# Fitting a minibinder to a helical patch on a monooxygenase

The site on this antibiotic biosynthesis monooxygenase from Croceicoccus poses a problem of mixed chemistry. Aromatic rings sit beside glycines and alanines, which offer little side chain to grip, and among them lie glutamates, which are costly to bury without a partner. An 84-residue minibinder has to accommodate all of these on one face.

Target sequence: MQVIVAGWIKMAGDAAPTLQSATGHIDAALAEKGCLAYEWAVYPDKPDTILVFERWDSVDTLIAHLNAEPYFAMGGHLEAAGIAGADVLCHSVTGSQNIYGNDGLIAEEIFGQRTR

Starting binder sequence: SPKFSDEEGREMIKKLVDFLGRELKKMGDDPDLILVRGNLKFMAKVIKANYSKEALNELEEALIEKFPDFEELIREVFEEVRAQ

Predicted complex (target, then binder):
């Protein structure tokens, strides 16, 4: 069962320089077994806020990441820059479907419920 | 009370000491003290949140024993984390 990690981290100042110097930690996390996505981006209208989005192929691979060097390296990097707050959750995934078809239009149903 | 056992705490302490050693090796002869402080603060917070007060003291002692040149910085960071 896949897990999505999503939320935001608020920095004491502008987050862009912190993320620009964190690319090595991001690349290391992406290389970990079971990492399907590892996206960290500056929030468009909140320059101190980082949007976090990750996908892991299982709870076990997320747990391995939370005990691995890339996780601690990112944590130390953020602490060095100054963390002001965080609200990050993990979510178990019972199903996934495309929102858009090959024609670029929204699906007629989302998990069996009509979109119209 | 602590969320993990004393054995799990000792295992995490060893991992964190080894991690800092690798980070310091990457920095070479002129370590970035702001980054060292950040790494120390993050690992101290992890131990404080998940393990016993004894584990936090043990991490501090293990770090000072392994990295004596950083003793003052280590003590300062751990005092700061304890106060929060």
């Amino acid at each position: 069962m896949q897990v999505i990690v999503a939320g935001w981290i608020k920095m004491a100042g502008d987050a862009a320089p912190t993320l620009q110097s964190a690319t090595g930690h991001i690349d290391a996390a992406l290389a970990e077994k079971g990492c399907l996505a590892y996206e960290w981006a500056v929030y468009p209208d909140k320059p101190d806020t980082i949007l976090v989005f990750e996908r892991w192929d299982s709870v076990d691979t997320l747990i391995a990441h939370l005990n691995a060097e890339p996780y601690f390296a990112m944590g130390g990097h953020l602490e060095a820059a100054g963390i002001a707050g965080a609200d990050v959750l993990c979510h178990s995934v019972t199903g996934s479907q495309n929102i858009y078809g090959n024609d670029g239009l929204i699906a007629e149903e989302i998990f069996g419920q009509r979109t119209r | 009370s602590p969320k993990f056992s004393d054995e799990e705490g000792r295992e995490m302490i060893k991992k964190l000491v080894d991690f800092l050693g690798r980070e310091l090796k990457k920095m070479g002869d002129d370590p970035d003290l702001i980054l060292v402080r950040g790494n120390l603060k993050f690992m101290a917070k992890v131990i404080k949140a998940n393990y016993s007060k004894e584990a936090l003291n043990e991490l501090e002692e293990a770090l000072i024993e392994k990295f004596p040149d950083f003793e003052e910085l280590i003590r300062e960071v751990f005092e700061e984390v304890r106060a929060q």

Every structure and every verdict on binding here comes from prediction, not measurement.

At the start, binder helix 1 sets M12, L16 and F19 against target F72, while its R22 and K26 form salt bridges with target E69 and its K15 hydrogen-bonds to the backbone of target N67. Helix 2 covers the target from Y71 to A80. Each variant is built on the baseline, the best design so far, and compared with it. All substitutions are in the binder.

## L16->H + E23->N

In helix 1, L16 rests against target F72, and E23 lies near the like charge of target E69. The variant comes out behind in the prediction.

H16 still meets F72 and N23 has no steady partner, while the binder loses the K15 hydrogen bond and the contact from V46 to F72. A more polar neighbour for that ring may cost more than relieving the repulsion returns.

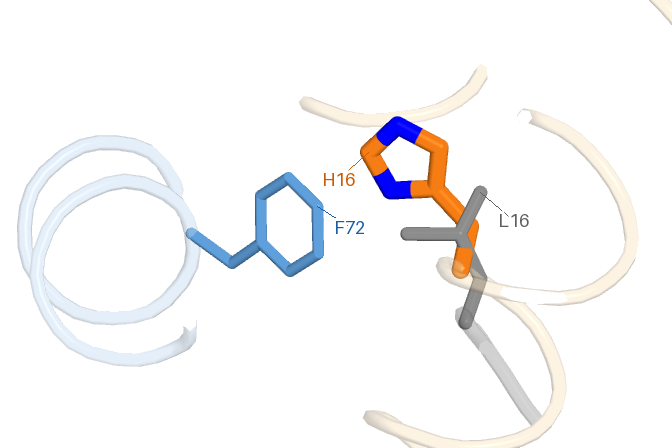
L16->H beside target F72, with the old side chain gray, the new one orange and the target blue. These views use one predicted model apiece and draw its polar contacts as dashes; the description keeps to bonds found in a majority of the models.

## F19->Y + L35->F

F19 in helix 1 lies across target E69, F72 and A73, and L35 in helix 2 grazes target G76, H77 and A80. The result is a large predicted loss.

Y19 keeps E69 and A73 but leaves F72, and F35 only brushes A80. Binder M12 reaches target N67, but the K15 hydrogen bond and K26 salt bridge disappear. The added hydroxyl may displace the ring, although either substitution could be responsible.

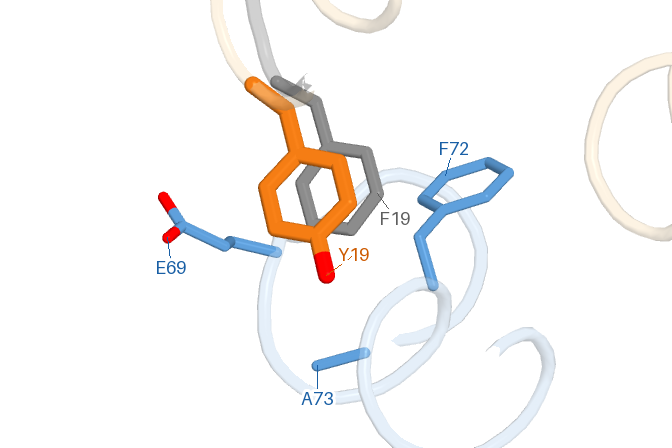
F19->Y with target E69, F72 and A73.

## G38->R + F42->V

On helix 2, G38 lightly touches target G76, E79 and A80, while F42 presses against target Y71, F72, G75 and E79. This pair falls far behind in the prediction.

The binder cannot be placed reliably, so its new contacts are unknown. Valine probably cannot span the surface the ring covers, and arginine may crowd a close approach between helices.

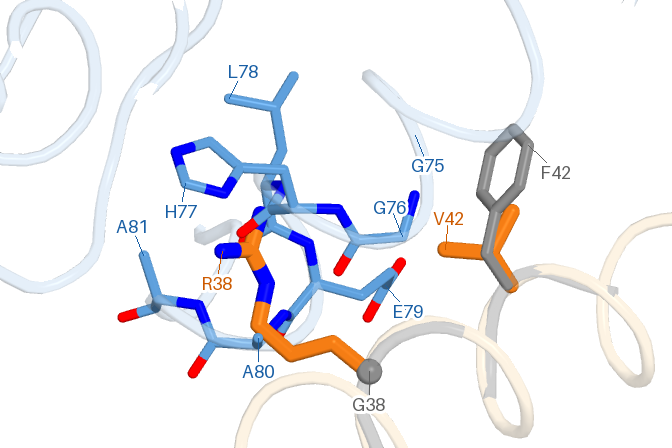
F42->V + G38->R laid onto the baseline pose, with target residues G75 through A81.

## K26->Y + K41->Q

K26 in helix 1 pairs with target E69, and K41 in helix 2 lies along target E79. Replacing both gives a predicted loss.

Q41 stays against E79, but Y26 finds no lasting contact. At target N67, a contact from M12 replaces the K15 hydrogen bond. Removing positive charges plausibly makes the binder a poorer match for these glutamates.

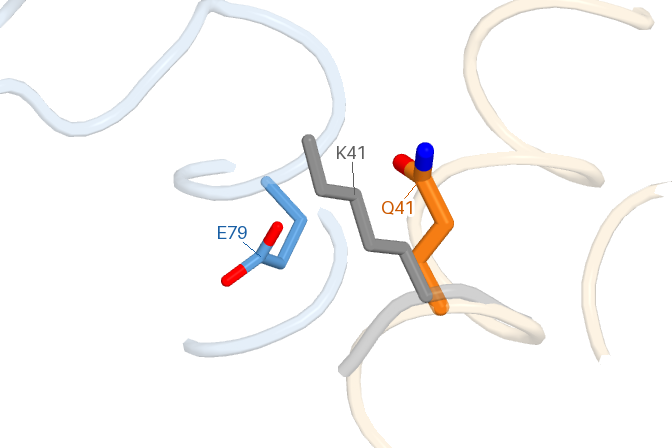
K41->Q next to target E79.

## I34->H + L35->F

I34 in helix 2 sits against target A80, and its neighbour L35 skims target G76, H77 and A80. The prediction puts the variant far behind.

F35 settles against H77, but H34 hardly reaches A80 and the K15 hydrogen bond is lost. Adjacent rings may be awkward to accommodate at this edge of the interface.

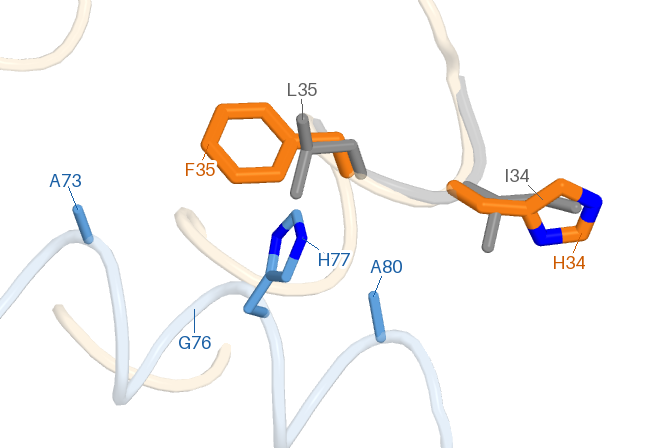
L35->F + I34->H facing target A73, G76, H77 and A80.

## M12->H + I34->M

M12 in helix 1 leans on target F72, and I34 on target A80. A large predicted loss follows.

H12 only grazes target N67 and F72, and M34 scarcely meets A80. The K15 hydrogen bond and the V46 contact with F72 also go. Packing appears to loosen at both ends of the site.

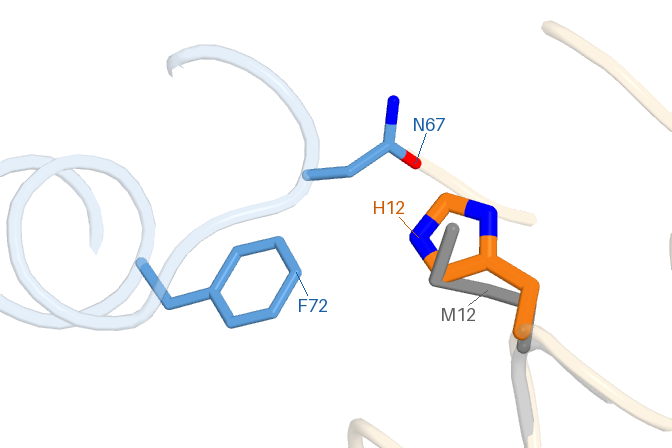
M12->H near target N67 and F72.

## E23->M + L35->I

E23 places its negative charge near target E69, and L35 makes glancing contact with target G76, H77 and A80. The variant ends up behind in the prediction.

M23 has no steady partner and I35 just brushes A80. Binder M12 gains target N67 and binder N39 gains G76, but the K15 hydrogen bond and K26 salt bridge are lost. Those polar losses may offset any relief of repulsion.

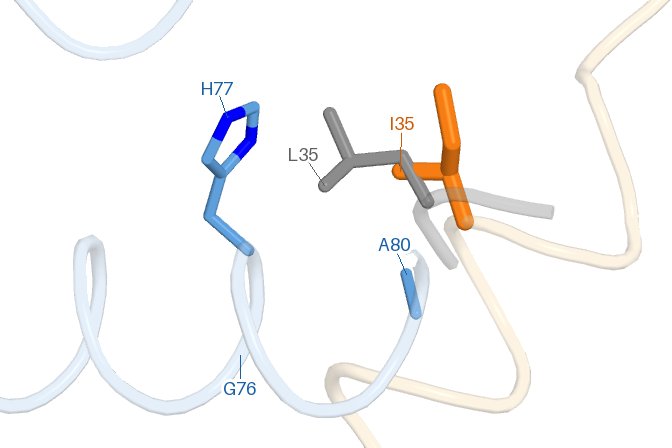
L35->I with target G76, H77 and A80.

## K26->R + F42->L

K26 forms a salt bridge with target E69, and F42 covers target Y71, F72, G75 and E79. The predicted loss is large.

No dependable binding arrangement emerges. Because arginine preserves the charge, the missing ring at position 42 is the likelier cause, though it is not tested alone. Leucine is hydrophobic but lacks a broad, flat face.

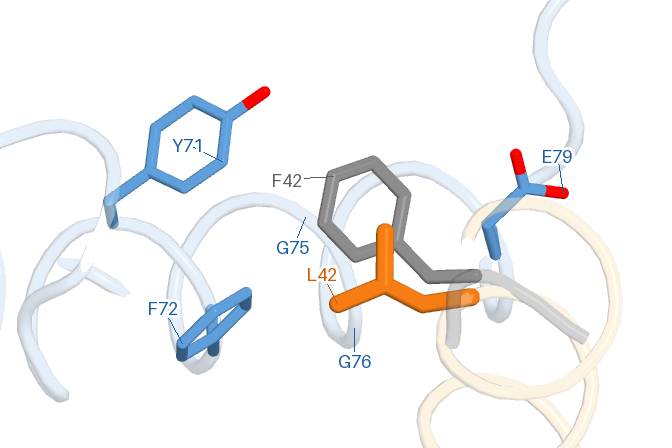
F42->L with target Y71, F72, G75, G76 and E79.

## M12->Y + F19->K

M12 and F19 both contact target F72, and F19 also meets target E69 and A73. The variant lands far behind in the prediction.

Its position on the target is uncertain. Lysine could in principle pair with E69, but it probably cannot replace the aromatic surface against F72. Tyrosine at position 12 may add crowding.

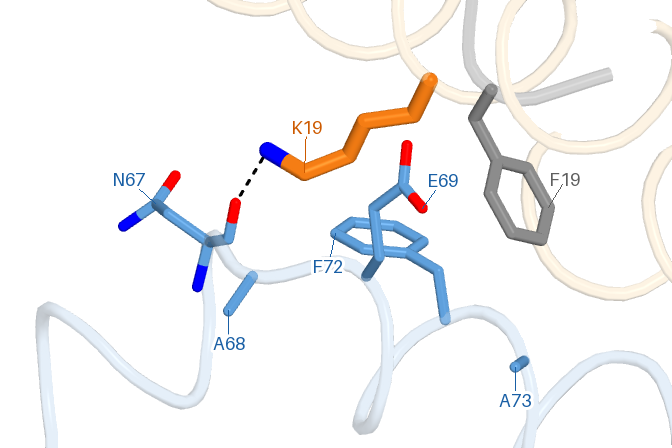
F19->K with target N67, A68, E69, F72 and A73.

## F19->N + I34->F

F19 spans target E69, F72 and A73, while I34 contacts target A80. These substitutions bring a large predicted loss.

Again the complex is too uncertain for contacts to be read. A short, polar asparagine would likely leave part of F72 uncovered, and the effect of F34 cannot be separated out.

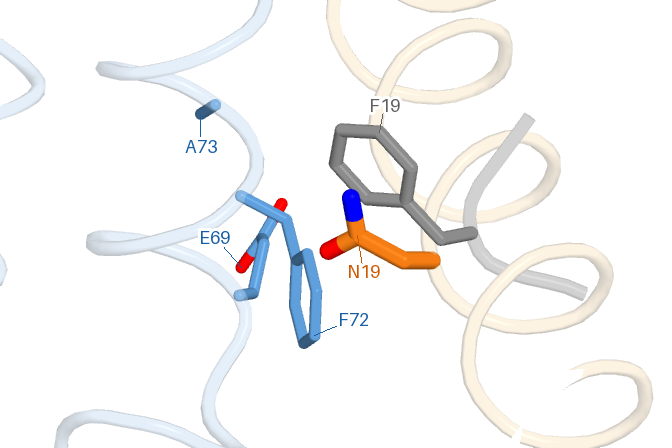
F19->N with target E69, F72 and A73.

## F19->Y + L35->D

Tyrosine again replaces the ring lying on target E69, F72 and A73, now with aspartate where L35 skirts target G76, H77 and A80. The variant comes out far behind in the prediction.

Y19 again loses F72, D35 only grazes A80, and target N67 gains M12 while losing its hydrogen bond from K15. The same pattern with a very different companion substitution suggests that the hydroxyl is poorly tolerated, although both variants also remove L35.

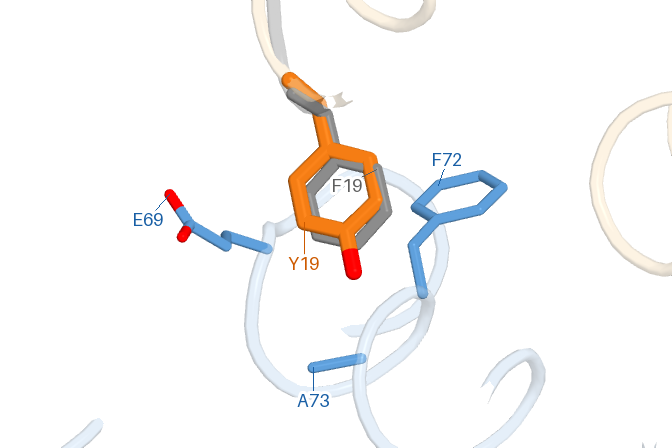
F19->Y beside target E69, F72 and A73.

## I34->P + N39->Y

In helix 2, I34 rests on target A80, and N39 only brushes target F72, G76 and H77. The variant comes out ahead in the prediction and becomes the baseline.

Y39 lies across target A73, G76 and H77 and hydrogen-bonds to H77, while P34 keeps only a light touch on A80. Binder L35 now meets H77, M12 meets target N67, and K41 forms a salt bridge with target E79, although K26 loses its own with target E69.

The ring probably fills the shallow space above alanine and glycine. Proline, often tolerated near the start of a helix, may also adjust how helix 2 sits, so the gain belongs to the pair.

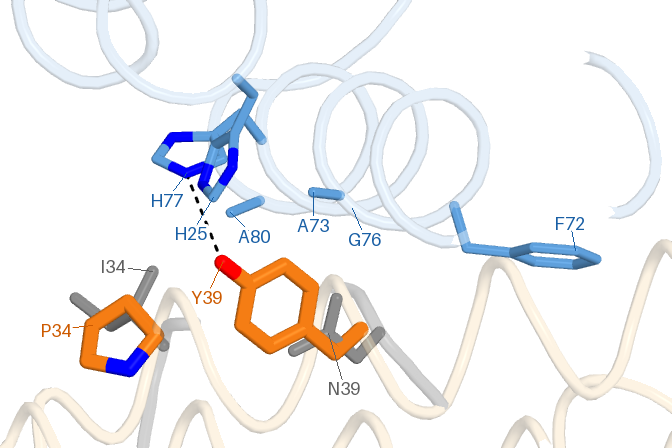
N39->Y + I34->P with target H25, F72, A73, G76, H77 and A80.

## F42->R + K45->R

F42 contacts target Y71, F72, G75 and E79, and K45, a turn along helix 2, forms a salt bridge with E79. The outcome is a large predicted loss.

Both arginines pair with E79, and R42 keeps G75 and hydrogen-bonds to Y71. However, neither R42 nor binder F19 now rests on F72, and K41 loses its salt bridge. The new polar contacts apparently cannot repay uncovering the target's ring.

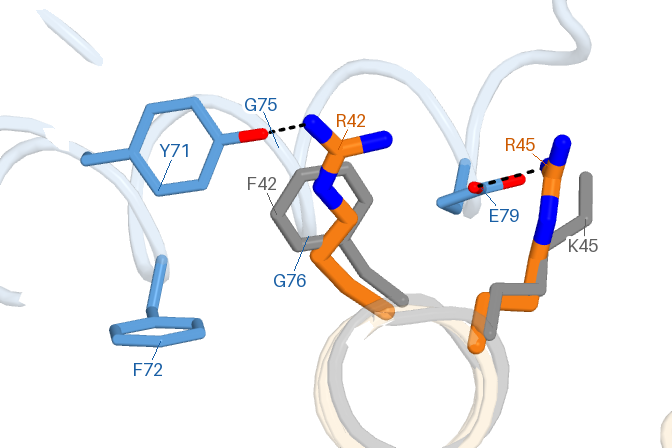
F42->R + K45->R with target Y71, F72, G75, G76 and E79.

## V46->L + E72->D

V46 in helix 2 touches target F72, while the binder's own E72, in helix 4, has no steady target contact. This is a predicted gain, and both substitutions join P34 and Y39 in the baseline.

L46 still meets F72, and D72 remains without a target partner. M12 lets go of target N67, and F42 of target E79. The contacts alone do not explain the gain, though the longer leucine may fit the ring more snugly.

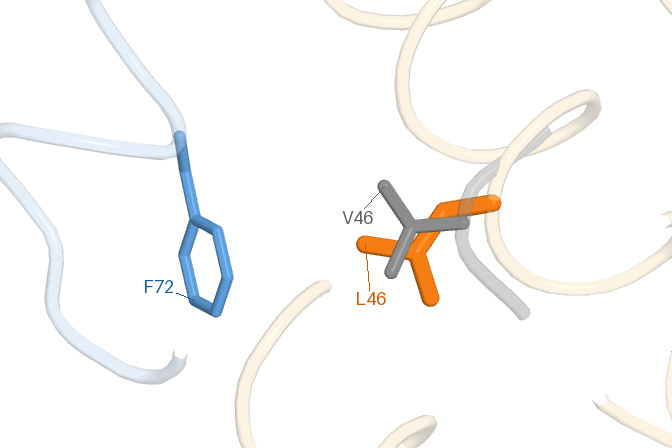
V46->L beside target F72.

## F19->L + L35->S

F19 covers target E69, F72 and A73, and L35 now rests against target H77. The variant drops far behind in the prediction.

L19 keeps E69 and F72 but loses A73, and S35 only skims target A80. Binder Y39 also leaves H77, F42 picks up target G76 and E79, and E23 comes near the like charge of E69. The smaller side chains may let the binder shift away from H77.

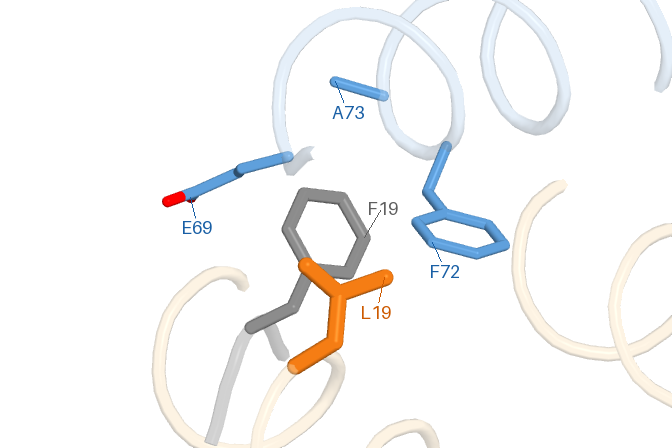
F19->L with target E69, F72 and A73.

## K15->P + Y39->F

K15 hydrogen-bonds to the backbone of target N67, and Y39 covers target A73, G76 and H77. The prediction shows a large loss.

F39 keeps the same neighbours, whereas P15 has no stable contact. Proline removes the hydrogen bond and probably distorts helix 1 from within, although a cost from losing the tyrosine hydroxyl cannot be excluded.

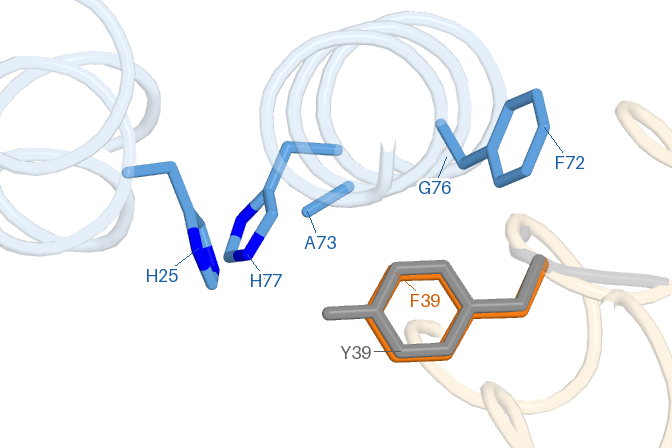
Y39->F with target H25, F72, A73, G76 and H77.

## K41->N + F42->Y

K41 lies along target E79, and F42 sits on target Y71, F72 and G75. The pair comes out behind in the prediction.

N41 scarcely reaches E79, and Y42 holds F72 and G75 but loses Y71. Keeping an aromatic ring may explain why this setback is milder than the earlier ones involving position 42.

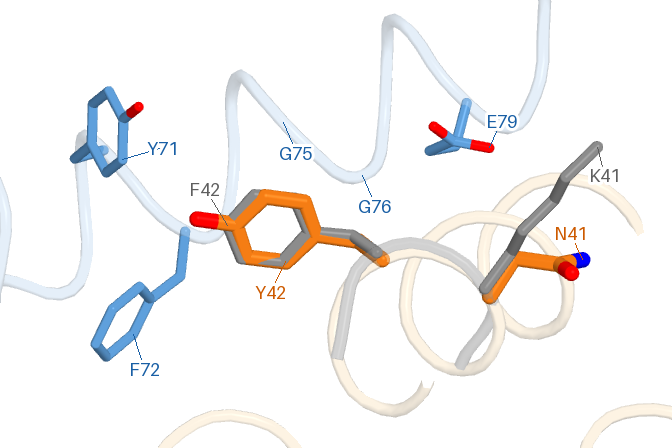
F42->Y + K41->N with target Y71, F72, G75, G76 and E79.

## K41->S + F42->I

The same residues change again, K41 against target E79 and F42 against target Y71, F72 and G75. Here the predicted loss is large.

S41 hydrogen-bonds to E79, and I42 touches F72, G75, G76 and E79 on the target but misses Y71. Binder K45 no longer lies closely against E79. A branched aliphatic side chain seems a poor stand-in for the flat ring, even with more neighbours.

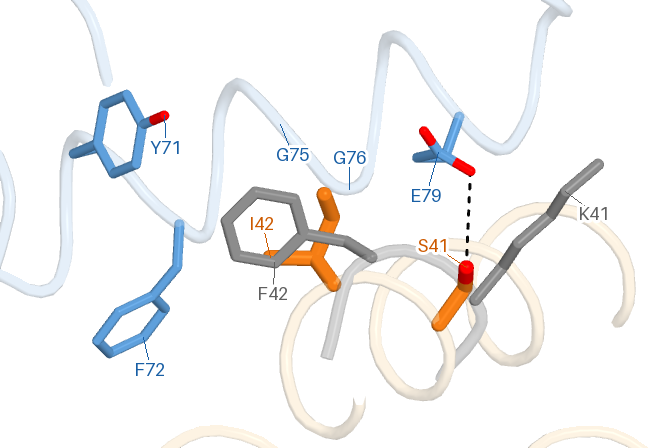
F42->I + K41->S with target Y71, F72, G75, G76 and E79.

## The resulting design

The best design carries I34->P + N39->Y + V46->L + E72->D. It comes out far ahead of the start in the prediction, and its interface is modelled with confidence.

Final binder sequence: SPKFSDEEGREMIKKLVDFLGRELKKMGDDPDLPLVRGYLKFMAKLIKANYSKEALNELEEALIEKFPDFEDLIREVFEEVRAQ

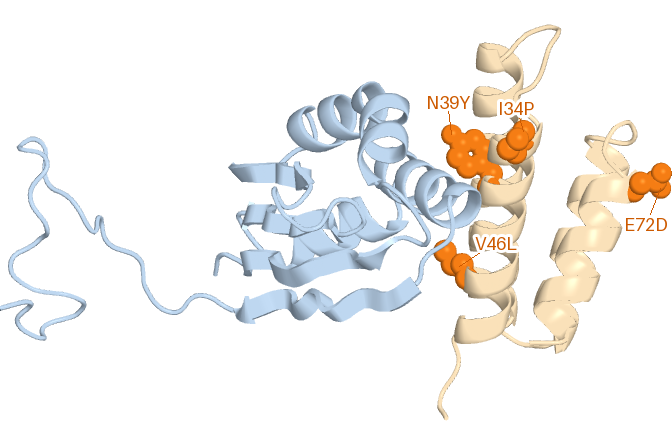
The final complex, with the target pale blue, the binder pale orange and the side chains that differ from the start as orange spheres.

## What this target wants

The predictions favor a hydrophobic enclosure for target F72, made of phenylalanines at binder positions 19 and 42 with support from M12, L16 and L46. They also favor tyrosine at 39, lying over target A73, G76 and H77, with L35 alongside. Since the substitutions come in pairs, these preferences are inferences: Y39 arrives with P34, and L46 with D72.

Around this core, the favored design uses positive side chains. R22 pairs with target E69, K41 and K45 meet target E79, and K15 reaches the backbone of target N67. The K26 salt bridge appears dispensable.

The predictions argue against smaller, polar or charged residues at 19 and 42, and even the variants with tyrosine there fall behind. They also disfavor the variants with histidine at 12 or 16, with proline inside helix 1, or with new salt bridges gained at the cost of uncovering target F72.